# Shaping a minibinder for the spore protease YyaC

Our target was YyaC, a bacterial spore protease. The site was a largely helical surface, formed by a stretch near the start of the chain and another near its end. Every structure and every change in binding here came from a computer model judging predicted interfaces, and none was measured.

The target sequence: MVENFSVDSSEPLAYIKICNYLFSELQPIILENRPIIFVCIGTDRSTGDSLGPLIGYKLKYLCKGKIHIYGSLENPIHAKNLSDVLNKINLAFKNPYIIAIDSCLGKINNIGKIYISKRSLTPGLALNKDLPPVGNMSILGIVNISGNFEFLVLQNTRLYMVMQLADIISKGIYHFSLKYNKVYSYDNLKDI

The starting minibinder, 63 residues long: QEPLTPEEEREAAALTAEFRAAFARGVGLSEWRPRTREELLRRGVPESRVTRLLISVIQALAR

A model of the two together, with the target as the first chain:
Amino acid sequence: MVENFSVDSSEPLAYIKICNYLFSELQPIILENRPIIFVCIGTDRSTGDSLGPLIGYKLKYLCKGKIHIYGSLENPIHAKNLSDVLNKINLAFKNPYIIAIDSCLGKINNIGKIYISKRSLTPGLALNKDLPPVGNMSILGIVNISGNFEFLVLQNTRLYMVMQLADIISKGIYHFSLKYNKVYSYDNLKDI
Amino acid sequence: QEPLTPEEEREAAALTAEFRAAFARGVGLSEWRPRTREELLRRGVPESRVTRLLISVIQALAR
Repeated sequence: MVENFSVDSSEPLAYIKICNYLFSELQPIILENRPIIFVCIGTDRSTGDSLGPLIGYKLKYLCKGKIHIYGSLENPIHAKNLSDVLNKINLAFKNPYIIAIDSCLGKINNIGKIYISKRSLTPGLALNKDLPPVGNMSILGIVNISGNFEFLVLQNTRLYMVMQLADIISKGIYHFSLKYNKVYSYDNLKDI
Repeated sequence: QEPLTPEEEREAAALTAEFRAAFARGVGLSEWRPRTREELLRRGVPESRVTRLLISVIQALAR
């Protein structure tokens, strides 16, 4: 079984746990000096679908070097453009490692939890399931309860819950990016 | 993830110091790492130990 990582967004040091998990699990990628691309999936058309775009918005100007962020409030990634965005990423980067970020619905006891898996993500809780899997790793934030009427649930999801998840995930990614870019700085000798 | 033995910790620290010296002489990590990997393998260090040692170097550089 591939290891599952989870943390409650309300836990002390939750973002540090995310950072440490990413840095530990991505050692082969760091050793190969591969670019890491976060693909933030979702739109701002409902609060429940806005997790990805909020994370992208928070990270837009913070992640540099080997870490790249796609998807934001201004430029959302959704079913209609996902394949085009993935194609552009694969053309722009040599051997990219892609991490998909999306919101998810789940059991009531799991609301506010963050899950990271070394598996591709089938995007969009409200999207057509015919879309191809995205990424080599996925980060999911549980924004509300799963069940009937999922579109309505996403529309009525509390913004506070989504913002709490976005803060913790974006801080985790930002601190991870600082660690990777510090390692990467040892390859930029010509800039000394 | 296996923890390093005390001997492996000393080896990783020595490799980290070697890299820092190489870096001061103008040798980057992407050049140093594959050379060092090949040298360790040639000396008979098992591949799994080489990988663990080099990961420990990367972790030290990230601090």

Let us get our bearings. On one side, the target offered F23, Q27 and L31, met mainly by the binder's third helix. On the other, it offered V183, Y186, D187 and L189. Binder residues from all three helices gathered around target Y186, while binder S30 hydrogen-bonded to target D187. Each new design was made from the best one so far, which I will call the incumbent.

## G26→R + G28→T

We began in the loop after the binder's first helix, where two glycines became arginine and threonine. G26 had only grazed target L189, and G28 had brushed target Y186, D187 and L189.

The pair was predicted to stabilize the complex, and this design became the incumbent. R26 now rested against target L189, and T28 against target D187 and L189. The side chains probably filled space that glycine had left empty, though we cannot divide the credit between them.

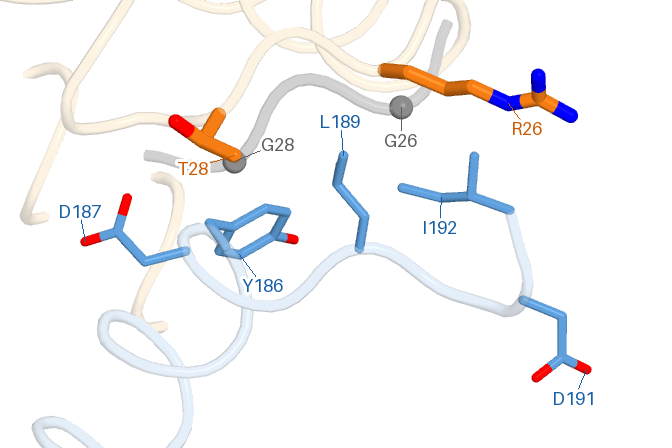
G26→R + G28→T near target Y186, D187, L189, D191 and I192, with old side chains gray, new ones orange and target residues blue. These views use one predicted model apiece and draw its polar contacts as dashes; only those that persist from model to model count as bonds in the text.

## S30→R + Q59→S + R63→Q

These mutations spanned the second helix, the third helix and the binder's tail. S30 had hydrogen-bonded to target D187 through both backbone and side chain, Q59 had leaned on target F23, and the backbone of R63 had bonded to target K182.

The result was a predicted loss, so the incumbent stayed. The backbone bonds survived, but R30 lacked serine's side-chain bond, and S59 scarcely reached target F23 and Q27. Either change could have contributed.

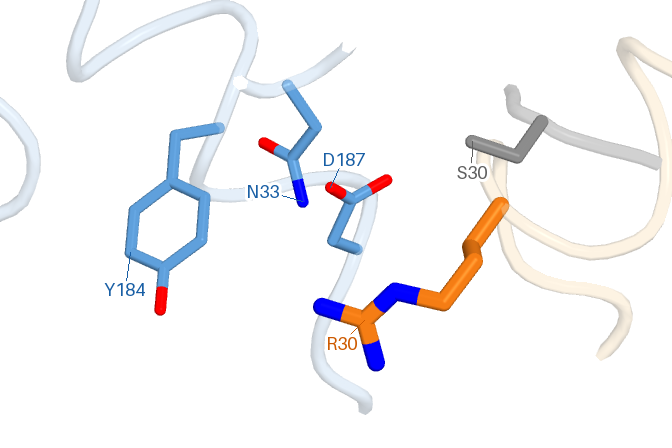
S30→R beside target N33, Y184 and D187.

## R26→P + L61→F

Here proline replaced the loop arginine that lay against target L189, and phenylalanine replaced the third-helix leucine that touched target Y186.

This design was predicted to bind far worse. It could not be placed reliably on the target, so we had no new contacts to read. Proline may have strained the loop, or the ring may have fitted poorly in leucine's place.

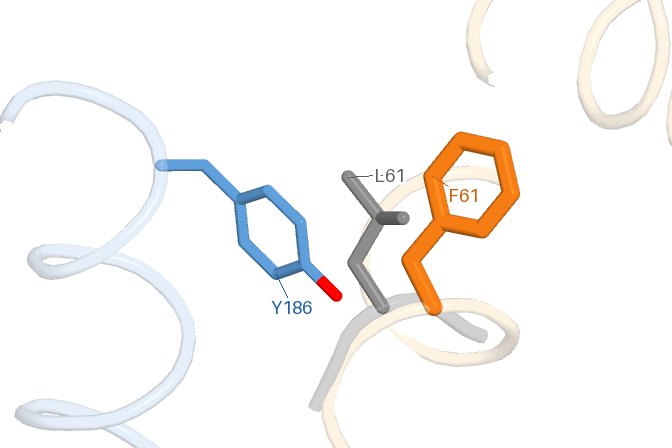
L61→F laid onto the earlier design's pose, next to target Y186.

## R26→L

What about changing that arginine alone? Its partner had been target L189, and this mutation offered that leucine another leucine.

The predicted loss was large. L26 still touched target L189, while binder L54 gained contact with target L31 and binder A62 lost contact with target K179. Those small shifts did not explain so large an effect. Perhaps arginine's positive charge suited the acidic residues near the target's end.

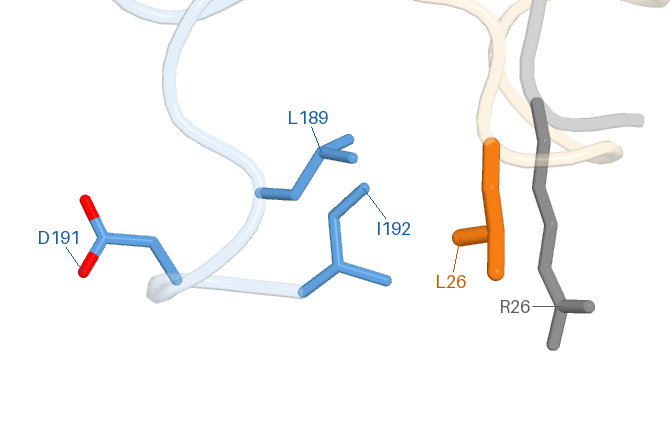
R26→L with target L189, D191 and I192.

## F23→W + S30→L

The binder had an F23 of its own, in the first helix, lying against target Y186 and L189. It became tryptophan, while S30, the hydrogen-bond partner of target D187, became leucine.

Together they were predicted to destabilize the complex severely. W23 kept the same neighbors, but L30 held target D187 only through its backbone, and binder A62 left target K179. Putting a greasy group beside a carboxylate was a plausible cost, as was the bulkier ring.

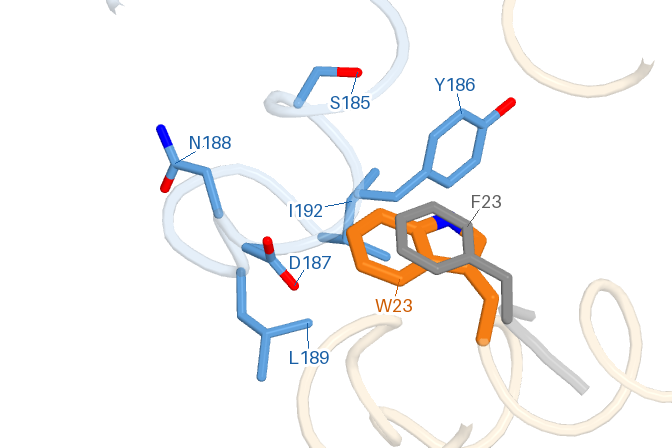
Binder F23→W among target S185, Y186, D187, N188, L189 and I192.

## L29→F + I55→F + Q59→S

Next, two aliphatic side chains became rings and a glutamine became serine. In the second helix, L29 had touched target Y186 and made backbone hydrogen bonds to target Y186 and D187. In the third, I55 had only skimmed target Q27, and Q59 had rested on target F23.

This design was predicted to bind better and took over as incumbent. F29 kept the old interactions and reached target L31, F55 covered target Q27, P28 and L31, and S59 hydrogen-bonded to target Q27. Binder L54 and I58 also picked up target L31 and I30, respectively. Fuller burial of this nonpolar patch was a likely reason, although no mutation was tested alone.

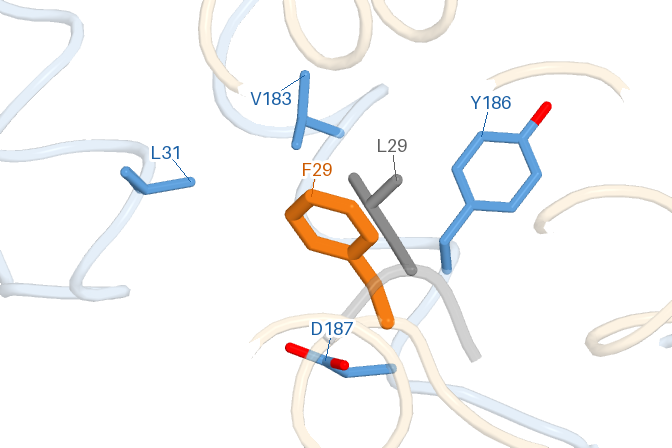
L29→F with target L31, V183, Y186 and D187.

## A24→F + L61→R

A24, in the binder's first helix, had made no lasting contact with the target, whereas L61 had sat against target Y186. They became phenylalanine and arginine.

A large predicted loss followed, with no trustworthy arrangement of the complex. Arginine may have brought charge into a spot suited to leucine, but the new ring could also have interfered.

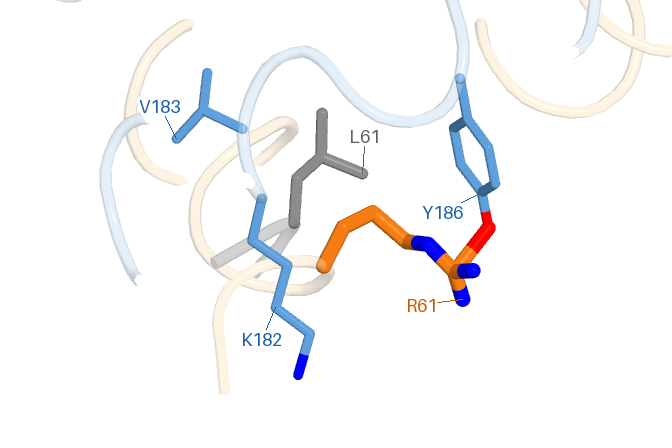
L61→R near target K182, V183 and Y186.

## F23→W + S30→D

Tryptophan returned at binder position 23, now with aspartate at 30. The phenylalanine had contacted target Y186, L189 and I192, and the serine had bonded to target D187.

The design was predicted to bind worse. W23 hydrogen-bonded to the backbone of target Y186, and D30 to target N33, but D30 also put a negative charge close to target D187. Binder R20 lost its bond to target Y186, and binder R26 and T28 let go of target L189. Repulsion and lost contacts probably outweighed the additions.

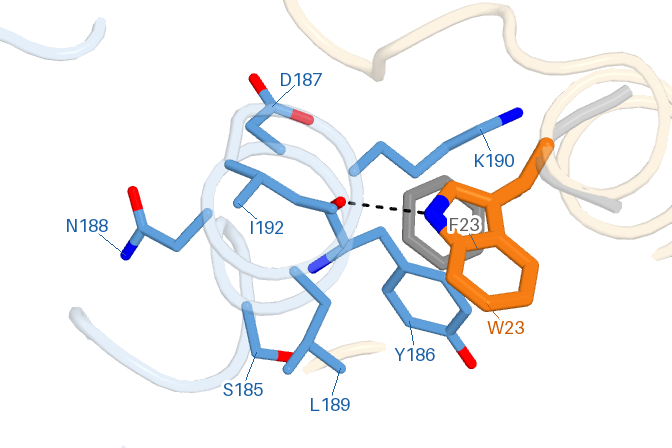
Binder F23→W alongside target S185 through K190 and I192.

## F55→L + S59→F + L61→D

All three of these mutations lay in the third helix. F55 had covered target Q27, P28 and L31, S59 had bonded to target Q27, and L61 had touched target Y186.

They were predicted to destabilize the complex greatly. F59 found target F23, Q27, I30 and V183, and D61 met target K182 and hydrogen-bonded to target Y186. However, L55 hardly reached the surface, and binder L54 and I58 lost some packing. Uncovering target L31 or partly burying a carboxylate may have cost more than the new contacts returned.

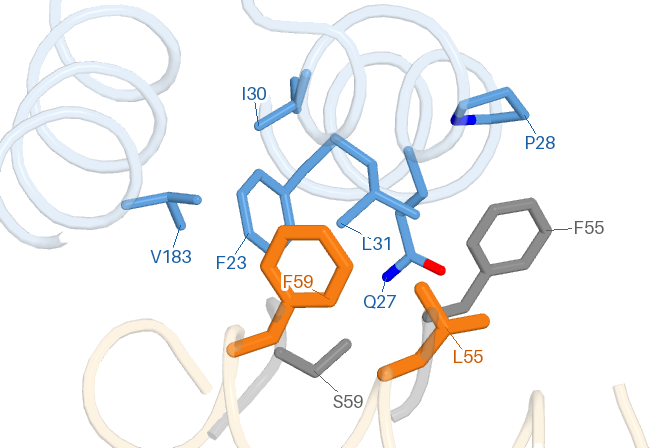
F55→L + S59→F facing target F23, Q27, P28, I30, L31 and V183.

## S30→R

Now we had arginine at position 30 by itself, replacing the serine whose backbone and hydroxyl had both bonded to target D187.

The outcome was a predicted loss. R30 kept only the backbone bond, and neighboring F29 lost its own backbone bond to target D187 and its contact with target L31. You might have expected a salt bridge, but none appeared. The aspartate apparently suited a short hydrogen-bond donor close to the helix backbone.

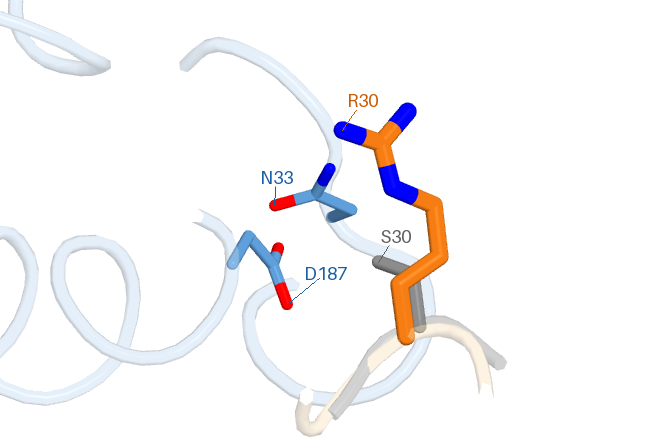
S30→R next to target N33 and D187.

## R26→L + R33→K + A62→Y

This design changed three separate places. R26 had touched target L189; R33, in the second helix, had lain along target L31 and bonded to its backbone; and A62, late in the third, had met target F23.

Binding was predicted to be much worse, and no dependable pose emerged. R26→L had already been costly alone, which made it a suspect, but the shorter lysine and the far larger tyrosine could have added to the damage.

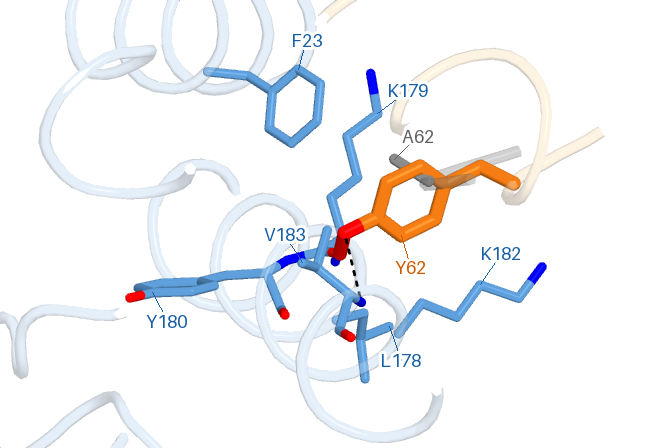
A62→Y among target F23, L178, K179, Y180, K182 and V183.

## I58→F + L61→F

Two more rings went into the third helix. I58 had nestled among target F23, I30, L31 and V183, and L61 against target Y186.

This brought a large predicted loss. F58 reached target Y180 and Y184 but left target L31, and F61 traded target Y186 for V183. Across the interface, binder F19 and R20 lost target Y186, and binder F23 lost target L189. The extra bulk may have levered the first helix away.

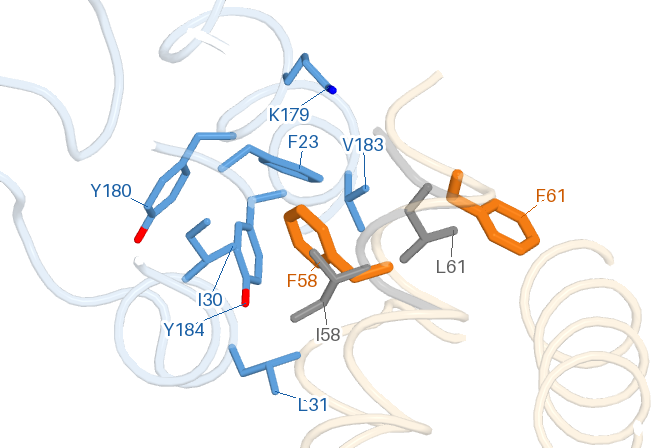
I58→F + L61→F with target F23, I30, L31, K179, Y180, V183 and Y184.

## F29→Y + L61→M + A62→G

Here F29, which had bridged target L31 and Y186, acquired a hydroxyl. L61, beside target Y186, became methionine, and A62, beside target F23, became glycine.

The combination was predicted to bind far worse, and its position on the target was uncertain. A buried hydroxyl, a more flexible side chain or a helix loosened by glycine could each have mattered; we had no contacts to decide among them.

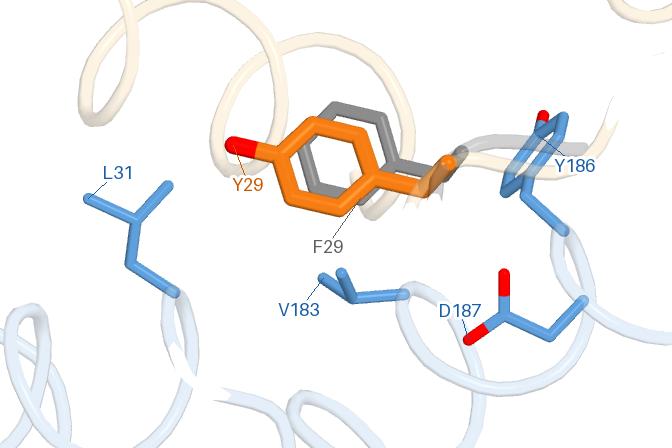
F29→Y laid onto the earlier design's pose, near target L31, V183, Y186 and D187.

## F19→L

In the first helix, F19 had been among the side chains surrounding target Y186. This mutation trimmed it to leucine.

Predicted binding was essentially unchanged, and the incumbent kept its phenylalanine. L19 made no persistent contact. Binder R20 lost its bond to target Y186 and packing on target L189 thinned, but binder F23 and T28 made new interactions with target Y186. That rearrangement may have compensated for the missing ring.

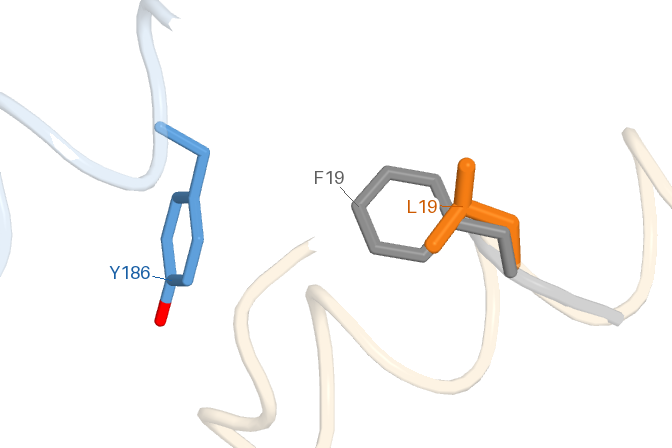
F19→L beside target Y186.

## R20→S + F23→H + L61→D

Each of these binder residues had engaged target Y186: R20 by a hydrogen bond, F23 and L61 by packing. Binder F23 had also reached target L189 and I192.

The mutations were predicted to destabilize the complex badly, leaving no credible bound structure. Smaller, polar replacements probably dismantled the shelter around the target's tyrosine, though their separate effects were unknown.

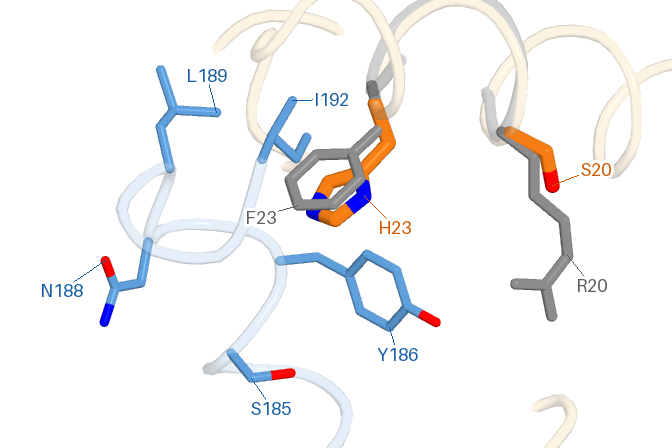
R20→S + F23→H laid onto the earlier design's pose, with target S185, Y186, N188, L189 and I192.

## R20→H + L61→Q

This time histidine replaced the arginine that had bonded to target Y186, and neutral glutamine replaced the leucine that had pressed against it.

Again the predicted loss was large, and the binder found no well-defined placement. Every design that altered L61 had fared badly, suggesting that leucine fitted particularly well, but each had also carried another mutation.

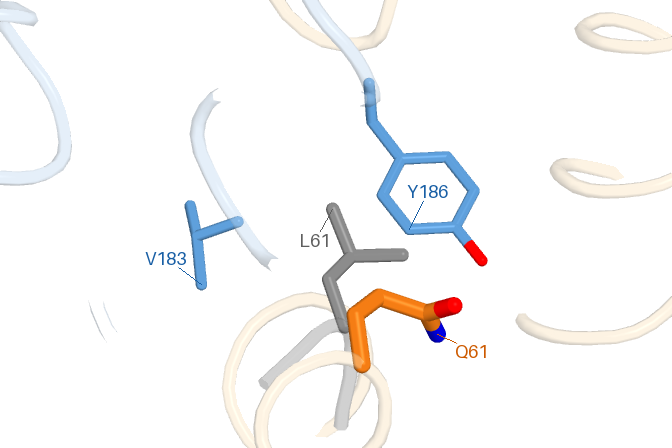
L61→Q near target V183 and Y186.

## F29→D

Aspartate now replaced the second-helix ring that had touched target L31 and Y186, at a position whose backbone had bonded to target Y186 and D187.

This single mutation was predicted to make binding far worse. D29 retained only the backbone bond to target Y186, and the binder shifted. Its R20 lost the bond to target Y186, its R33 the bond to target L31, and its L54 the packing on that leucine. Nonpolar bulk here seemed to hold both sides of the interface in register.

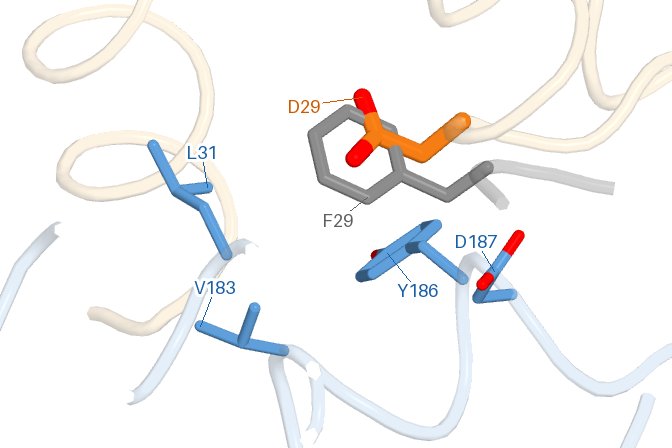
F29→D amid target L31, V183, Y186 and D187.

## F23→Y

This mutation added a hydroxyl to binder F23, whose ring had lain against target Y186, L189 and I192.

It gave a predicted gain, and the design became the incumbent. Y23 kept that packing and hydrogen-bonded to the backbone of target N188. Elsewhere, binder R33 bonded to target Y184, binder F29 exchanged target L31 for Y184, and binder I58 exchanged target F23 for Q27. Tyrosine likely helped by adding a polar anchor while preserving the ring's shape, which tryptophan had not done.

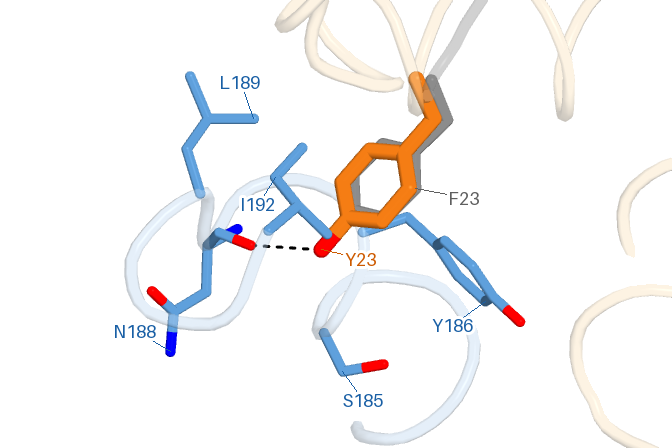
Binder F23→Y with target S185, Y186, N188, L189 and I192.

## What the predictions favored at this site

That last design was the best overall and was predicted to bind far better than the start. It carried F23→Y + G26→R + G28→T + L29→F + I55→F + Q59→S.

The final sequence: QEPLTPEEEREAAALTAEFRAAYARRVTFSEWRPRTREELLRRGVPESRVTRLLFSVISALAR

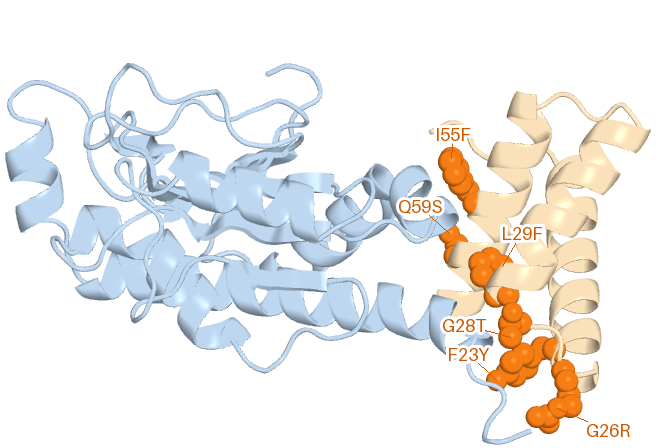
The whole final complex, with the target pale blue, the binder pale orange and side chains that differ from the start as orange spheres.

So what did YyaC want from a binder? The predictions favored a close, mostly nonpolar enclosure for target Y186: phenylalanine at binder position 29, leucine at 61, a hydrogen-bonding arginine at 20, and tyrosine at 23 reaching the target's backbone. Binder position 19 tolerated leucine as well as phenylalanine. Along target D187 and L189, they favored a small hydrogen-bond donor, serine, at binder position 30, with arginine at 26 and threonine at 28.

Around target Q27 and L31, the preferred binder combined a ring at 55 and serine at 59, which arrived together with F29, and it retained R33, I58 and the small A62.

The clearest things to avoid, each tested alone, were leucine at binder position 26, aspartate at 29 and arginine at 30. Combined mutations also argued, less directly, against tryptophan at 23, a ring at 58, a negative charge beside target D187 and the replacements tried for binder L61. Overall, the predictions favored new contacts that left the existing hold on target Y186 and D187 intact.